Interviewer: A loop phenylalanine stands out on this target, a PilZ domain-containing protein from Arhodomonas aquaeolei. Here are the sequences.

Target: MRDARRRPRDVVGQFFPIHHRETGALVGYLTDVSVDGGMLEAHEPLDSGEVYPLELVLETPVDGTDRIAFDARCVWAHKERNAVFHRVGFELVSEDDTVRRQLRAVAERFRLDP

Starting nanobody, numbered sequentially: DVQLVESGGGLVQPGGSLRLSCAASESIPSRVPLAWYRQGPGEQRELVAVIIEGDPPLYADSVKGRFTISRDNAKNMVYLLMSNLRPEDTAVYYCNRFWRGPWGQGTQVTVSS

This is the structural model for those sequences.
Amino acid sequence: MRDARRRPRDVVGQFFPIHHRETGALVGYLTDVSVDGGMLEAHEPLDSGEVYPLELVLETPVDGTDRIAFDARCVWAHKERNAVFHRVGFELVSEDDTVRRQLRAVAERFRLDP
Amino acid sequence: DVQLVESGGGLVQPGGSLRLSCAASESIPSRVPLAWYRQGPGEQRELVAVIIEGDPPLYADSVKGRFTISRDNAKNMVYLLMSNLRPEDTAVYYCNRFWRGPWGQGTQVTVSS
Repeated sequence: MRDARRRPRDVVGQFFPIHHRETGALVGYLTDVSVDGGMLEAHEPLDSGEVYPLELVLETPVDGTDRIAFDARCVWAHKERNAVFHRVGFELVSEDDTVRRQLRAVAERFRLDP
Repeated sequence: DVQLVESGGGLVQPGGSLRLSCAASESIPSRVPLAWYRQGPGEQRELVAVIIEGDPPLYADSVKGRFTISRDNAKNMVYLLMSNLRPEDTAVYYCNRFWRGPWGQGTQVTVSS
């Protein structure tokens, strides 16, 4: 039995930084991807309900893409006492299936499934 | 795969200091985050500190102001300087890349009077 939120994949040599597209600031790191959303770890809290213009930057392209721009609504944010990062659950805001396919390809390639 | 070997642990009195070292078997790109974790008796492994190129290091709240993570890319080393140690800091300490790979054996830190 495993807490589904307890650990990312054991894929070595790749990490998944997420930046705010407008400011360029590092927001956090992608940890899980699902059909309509995902989870990331952020060093500052995000506000529940707010939509953020984000961009995932890949070191190694997946299916010919190395940057995936997406809009995400923060659904929940939680930081356990003494944790370094806030855990943030988000949902994708776009109706564009291209973003969903791109993120799914990343998740399958690097085993980021929930 | 890259091996990371921890050292520098030991027995220390409350209020004391230790410097932990982590030697990587090969160069790790500077932009790959490196981290220290710890696992106390009966507890899950927890992230203590992470060093990220271009940003200030991040720390668990319980160690802010007392612990300092640093990195020497030329020597393939990561360090954790621990000061003002408390009994609650007793744990096995591990270093790793932020998104994990194989864990080393760790180095034991015991804070006891």

How does the nanobody meet that ring?

Designer: The ring is the target's F85, and the binder surrounds it with L47, V50, L58 and F98. Nearby, the binder's W99 covers the target's F15, Y29 and T31, while its R31 and D61 form salt bridges with the target's E59 and K79. All structures and binding effects here are computed estimates, not measurements.

Interviewer: With the start as our baseline, how does P33K/R97L compare?

Designer: It is predicted to bind far worse. The binder's P33, in CDR1, rested against the target's F15, and R97, in CDR3, grazed G13. The variant has no reliable pose. Lysine may suit the aromatic surface poorly, but either mutation could be responsible.

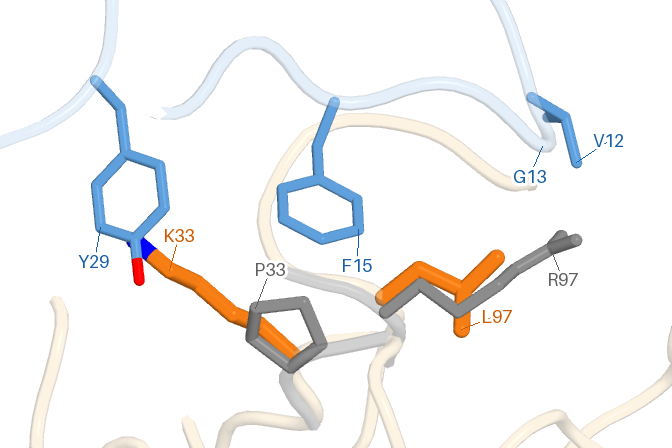
P33K/R97L laid onto the earlier pose near the target's G13 and F15, with old side chains gray, new ones orange and target residues blue. The close-ups each come from a single predicted structure, whose polar contacts are dashed; the text counts only contacts that most of the models share.

Interviewer: Is R31L/R97M bad news for binding?

Designer: Yes, the prediction is worse, with an uncertain pose. Leucine cannot keep the binder's CDR1 salt bridge to the target's E59, a plausible cost, though R97 changes too.

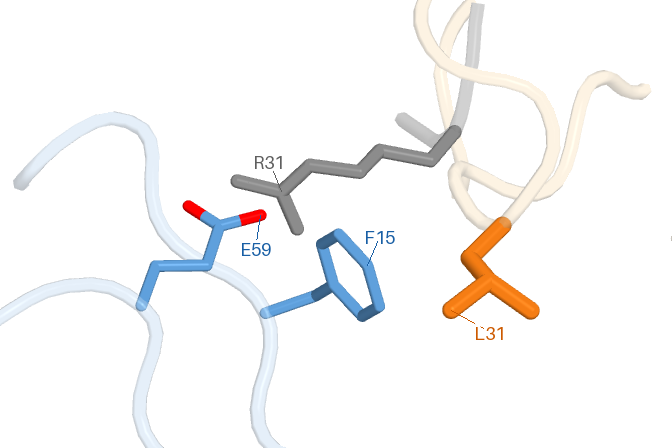
R31L beside the target's F15 and E59.

Interviewer: Would you expect R31H/P102V to help?

Designer: No, it should hinder binding greatly, and the placement is unreliable. Histidine is shorter than arginine and mostly neutral, a poor substitute opposite the target's E59. The binder's P102 had no steady contact, but might shape CDR3.

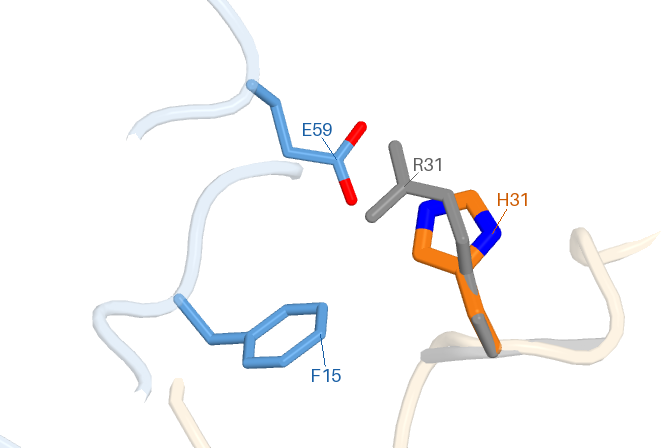
R31H laid onto the earlier pose near the target's F15 and E59.

Interviewer: Does R97S/R100Y bind more tightly?

Designer: No, predicted binding is weaker, with no settled pose. Both CDR3 arginines only brushed the target, R97 at G13 and R100 around D10 to V12, so the contacts don't explain the loss.

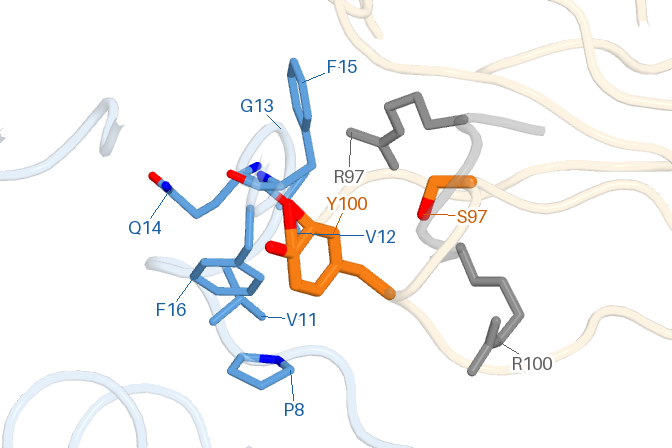
R97S/R100Y near the target's V11, V12 and G13.

Interviewer: How does R31N/R100P compare with the baseline?

Designer: Far worse in the prediction, which leaves the pose unresolved. Asparagine lacks the charge to pair with the target's E59, and proline restricts the CDR3 backbone. Either could matter.

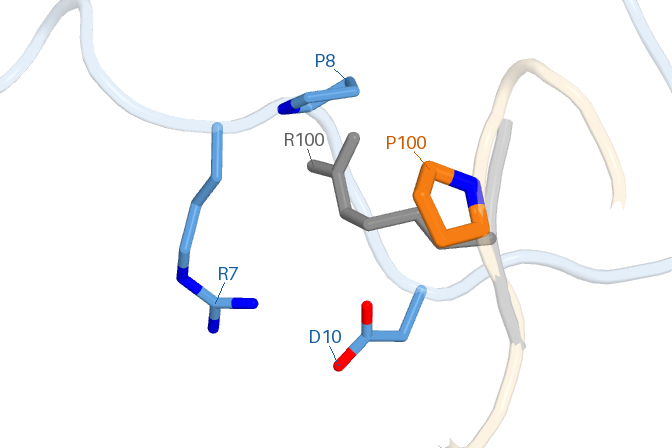
R100P laid onto the earlier pose near the target's R7, P8 and D10.

Interviewer: Is R31L/Y59K a setback?

Designer: Yes, a large predicted one, without a dependable pose. The bridge to the target's E59 is given up again, and the binder's Y59, a CDR2 residue that skimmed the target's V84, becomes charged. The drop exceeds that of R31L/R97M, so the accompanying mutation seems to matter.

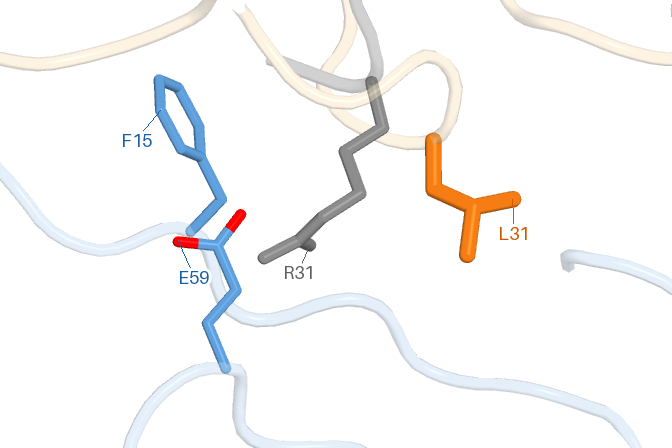
R31L near the target's F15 and E59.

Interviewer: Should P33A/Y59F help the binder engage?

Designer: No, predicted engagement is about the same, so the baseline stays. The binder's A33 still meets the target's F15, and F59 lightly touches A83 and V84. The pose shifts: the binder's R31 gains a backbone hydrogen bond to F15, V32 reaches Q14 and I52 reaches F15, but L47 leaves F85 and F98 leaves Y29. These changes may cancel.

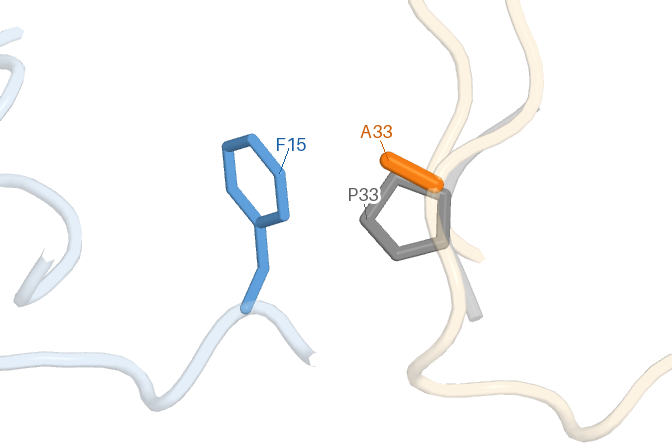
P33A at the target's F15, with the old binder laid onto the new pose.

Interviewer: Is R31Y/V50P a tighter binder?

Designer: No, it is modelled as weaker, and its position is doubtful. Tyrosine cannot form the salt bridge with the target's E59. The binder's V50 lay against the target's F85, and proline there may distort the strand entering CDR2.

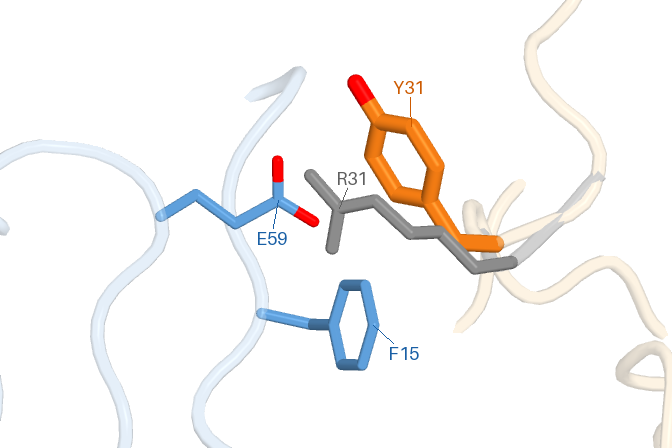
R31Y laid onto the earlier pose near the target's F15 and E59.

Interviewer: Where does F98R stand against the baseline?

Designer: Predicted binding is comparable, and it isn't kept. In CDR3, the binder's F98 lay against the target's Y29 and F85. Arginine retains F85 and swaps Y29 for a salt bridge with E41, apparently an even trade.

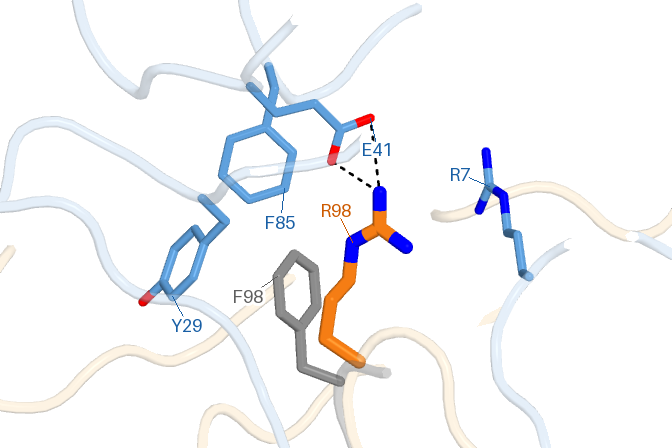
F98R among the target's Y29, E41 and F85.

Interviewer: Is R31H/I52W bad news?

Designer: Yes, it is predicted to be far worse, with no trustworthy pose. The binder's I52, in CDR2, sat against the target's Y29, where tryptophan may be too bulky. But R31H also removes the arginine facing the target's E59, so the cause is unclear.

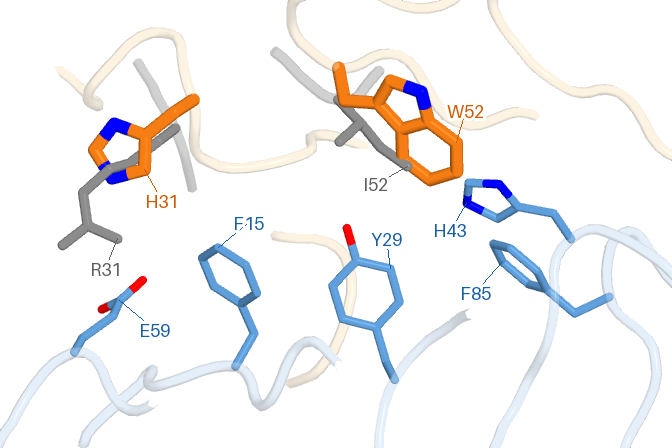
R31H/I52W near the target's Y29, H43 and E59.

Interviewer: Would you expect D55P/W99F to help?

Designer: Yes, it should help greatly, and it becomes the baseline. In CDR2, the binder's D55 hardly reached the target's L26, whereas proline settles against L26 and H43. In CDR3, the smaller F99 keeps the target's F15 and Y29 but releases T31. Replacing a charge beside leucine with a nonpolar ring plausibly helps, though neither mutation is tested alone.

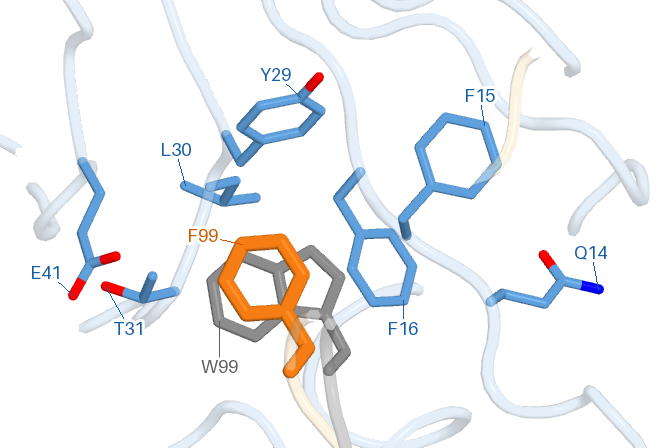
W99F among the target's F15, Y29 and T31.

Interviewer: On that baseline, does L58Y bind more tightly?

Designer: No, predicted binding is far weaker. The binder's L58, in CDR2, nestled among the target's H43, V84 and F85. With tyrosine, the binder adopts a different pose and this residue meets V75 instead. The larger, polar-tipped ring probably doesn't fit the original niche.

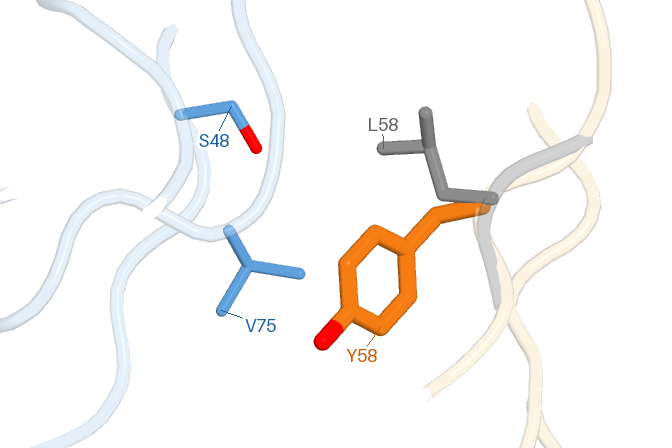
L58Y near the target's S48 and V75, with the old binder laid onto the new pose.

Interviewer: How does L58Y/Y59E compare?

Designer: It is predicted to bind worse than the baseline. The pose again differs, with the binder's Y58 on the target's V75, while the new glutamate loses tyrosine's light touch on V84. The drop is smaller than with L58Y alone, for reasons the contacts don't reveal.

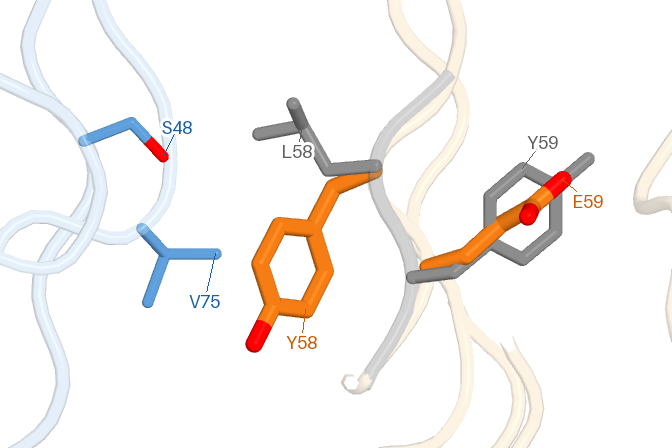
L58Y/Y59E near the target's S48 and V75, with the old binder laid onto the new pose.

Interviewer: Does L58R/Y59D hurt?

Designer: Yes, severely in the prediction, and no clear pose emerges. Both binder positions become charged beside the target's greasy V84 and F85. Together with the tyrosine variants, this suggests that position 58 prefers a compact nonpolar side chain.

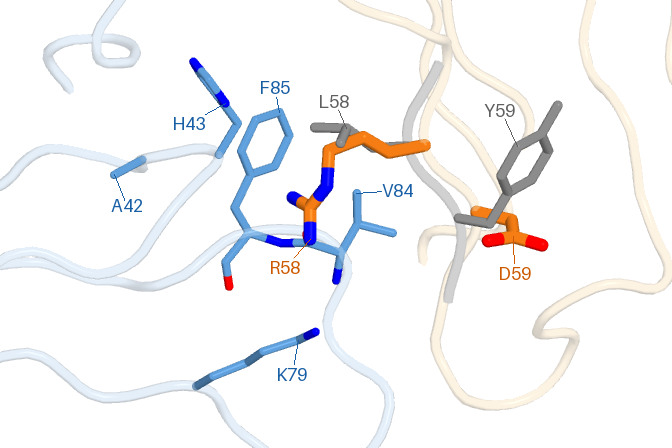
L58R/Y59D laid onto the earlier pose near the target's H43, V84 and F85.

Interviewer: Should I52P/Y59N improve engagement?

Designer: No, it should hinder it. The binder's I52 sat firmly against the target's Y29, but proline only grazes Y29 and L26. N59 skims V84 as tyrosine did. Looser packing may be the cost, even though the binder's R100 no longer sits near the target's like-charged R7.

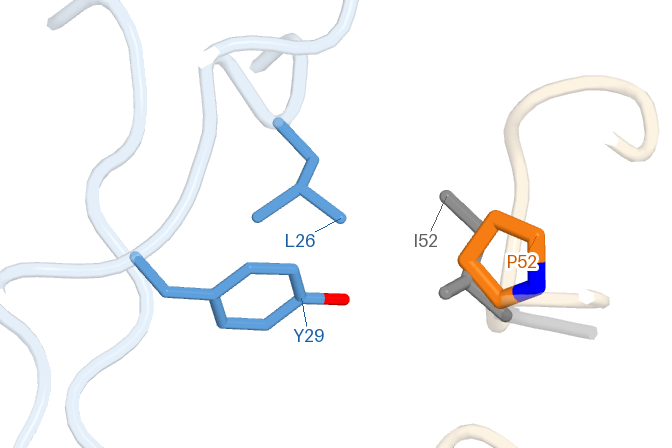
I52P beside the target's L26 and Y29.

Interviewer: Does I52V bind more tightly?

Designer: Yes, it is predicted to, and it is carried forward. Valine, shorter by one carbon, leans on the target's L26 instead of Y29. The binder's R100 also loses its closeness to the target's R7. That happened with the proline variant too, so valine's fit against L26 may be the better explanation.

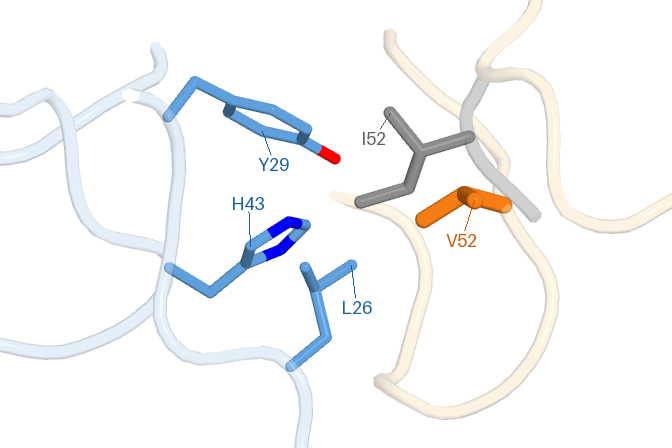
I52V among the target's L26, Y29 and H43.

Interviewer: How does F98L/R100H compare with that baseline?

Designer: It is predicted to bind better and takes over as the baseline. The binder's L98 keeps the target's Y29 and F85, so a ring seems unnecessary there. R100 only brushed the target's G13, whereas histidine hydrogen-bonds to that backbone and rests against V12. The binder's F99 also gains contact with E41. Either mutation could supply the gain.

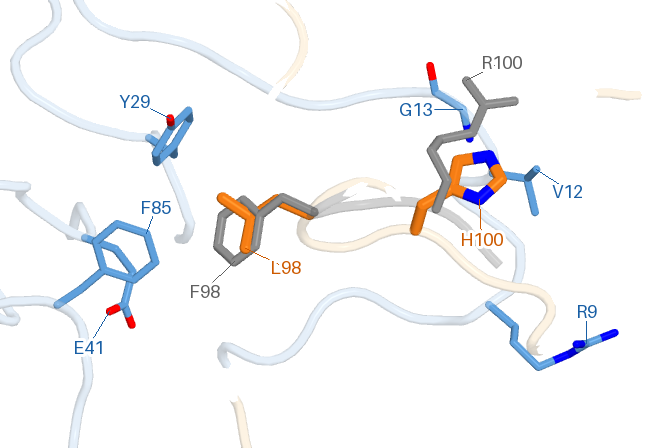
F98L/R100H near the target's V12, G13, Y29 and F85.

Interviewer: Is V32I/F99R bad news?

Designer: No, it is good news in the prediction, and both mutations stay. In CDR1, the binder's I32 meets the target's F15 as valine did. F99 lay against the target's R7, Y29 and E41; arginine instead forms a salt bridge with E41 and a hydrogen bond to the backbone of L30. Those polar partners plausibly suit arginine, although the larger I32 may contribute.

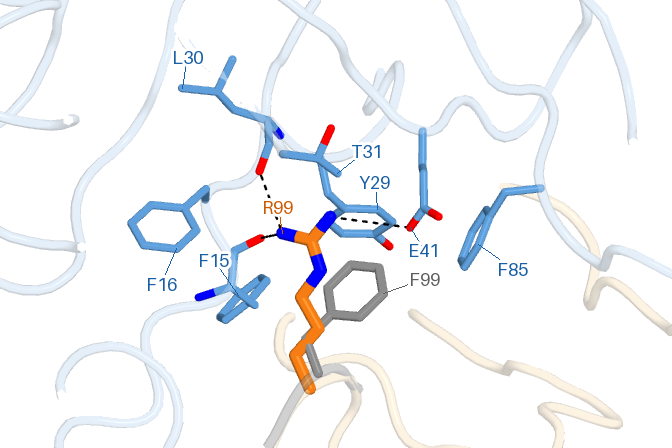
F99R among the target's Y29, L30 and E41.

Interviewer: Which design is best overall?

Designer: That last variant, which differs from the start by V32I/I52V/D55P/F98L/W99R/R100H. It is predicted to bind far better than the starting nanobody, with a confidently modelled interface.

Final design: DVQLVESGGGLVQPGGSLRLSCAASESIPSRIPLAWYRQGPGEQRELVAVIVEGPPPLYADSVKGRFTISRDNAKNMVYLLMSNLRPEDTAVYYCNRLRHGPWGQGTQVTVSS

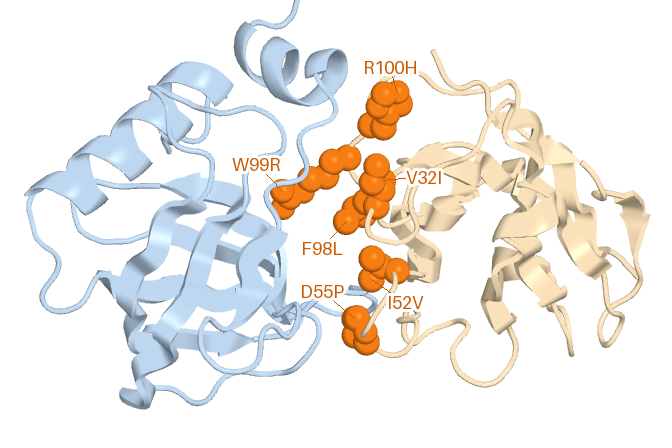
The whole final complex, with the target pale blue, the binder pale orange and side chains that differ from the start as orange spheres.

Interviewer: So what does this target want from a binder?

Designer: The predictions favor modestly sized nonpolar side chains across the center. The binder's L47, V50, L58 and L98 surround the target's F85, with L58 also reaching H43 and V84. Its V52 and P55 cover the target's L26, while I32 and P33 cover F15. The evidence is most direct for leucine at 58 and valine at 52, since single mutations test both.

Around that center, they favor matched charges: the binder's R31 with the target's E59, R99 with E41, and D61 with K79. The binder's D61 and S62 also hydrogen-bond to the target's N82, though those framework positions are never varied. H100 arrives in an improved variant, but its contacts don't persist in the final model, so its role is uncertain.

The predictions argue against tyrosine or arginine at binder position 58 and, less directly, proline at 50 or 52 and tryptophan at 52. They also favor keeping R31: every variant replacing it has weaker predicted binding, although each carries a second mutation.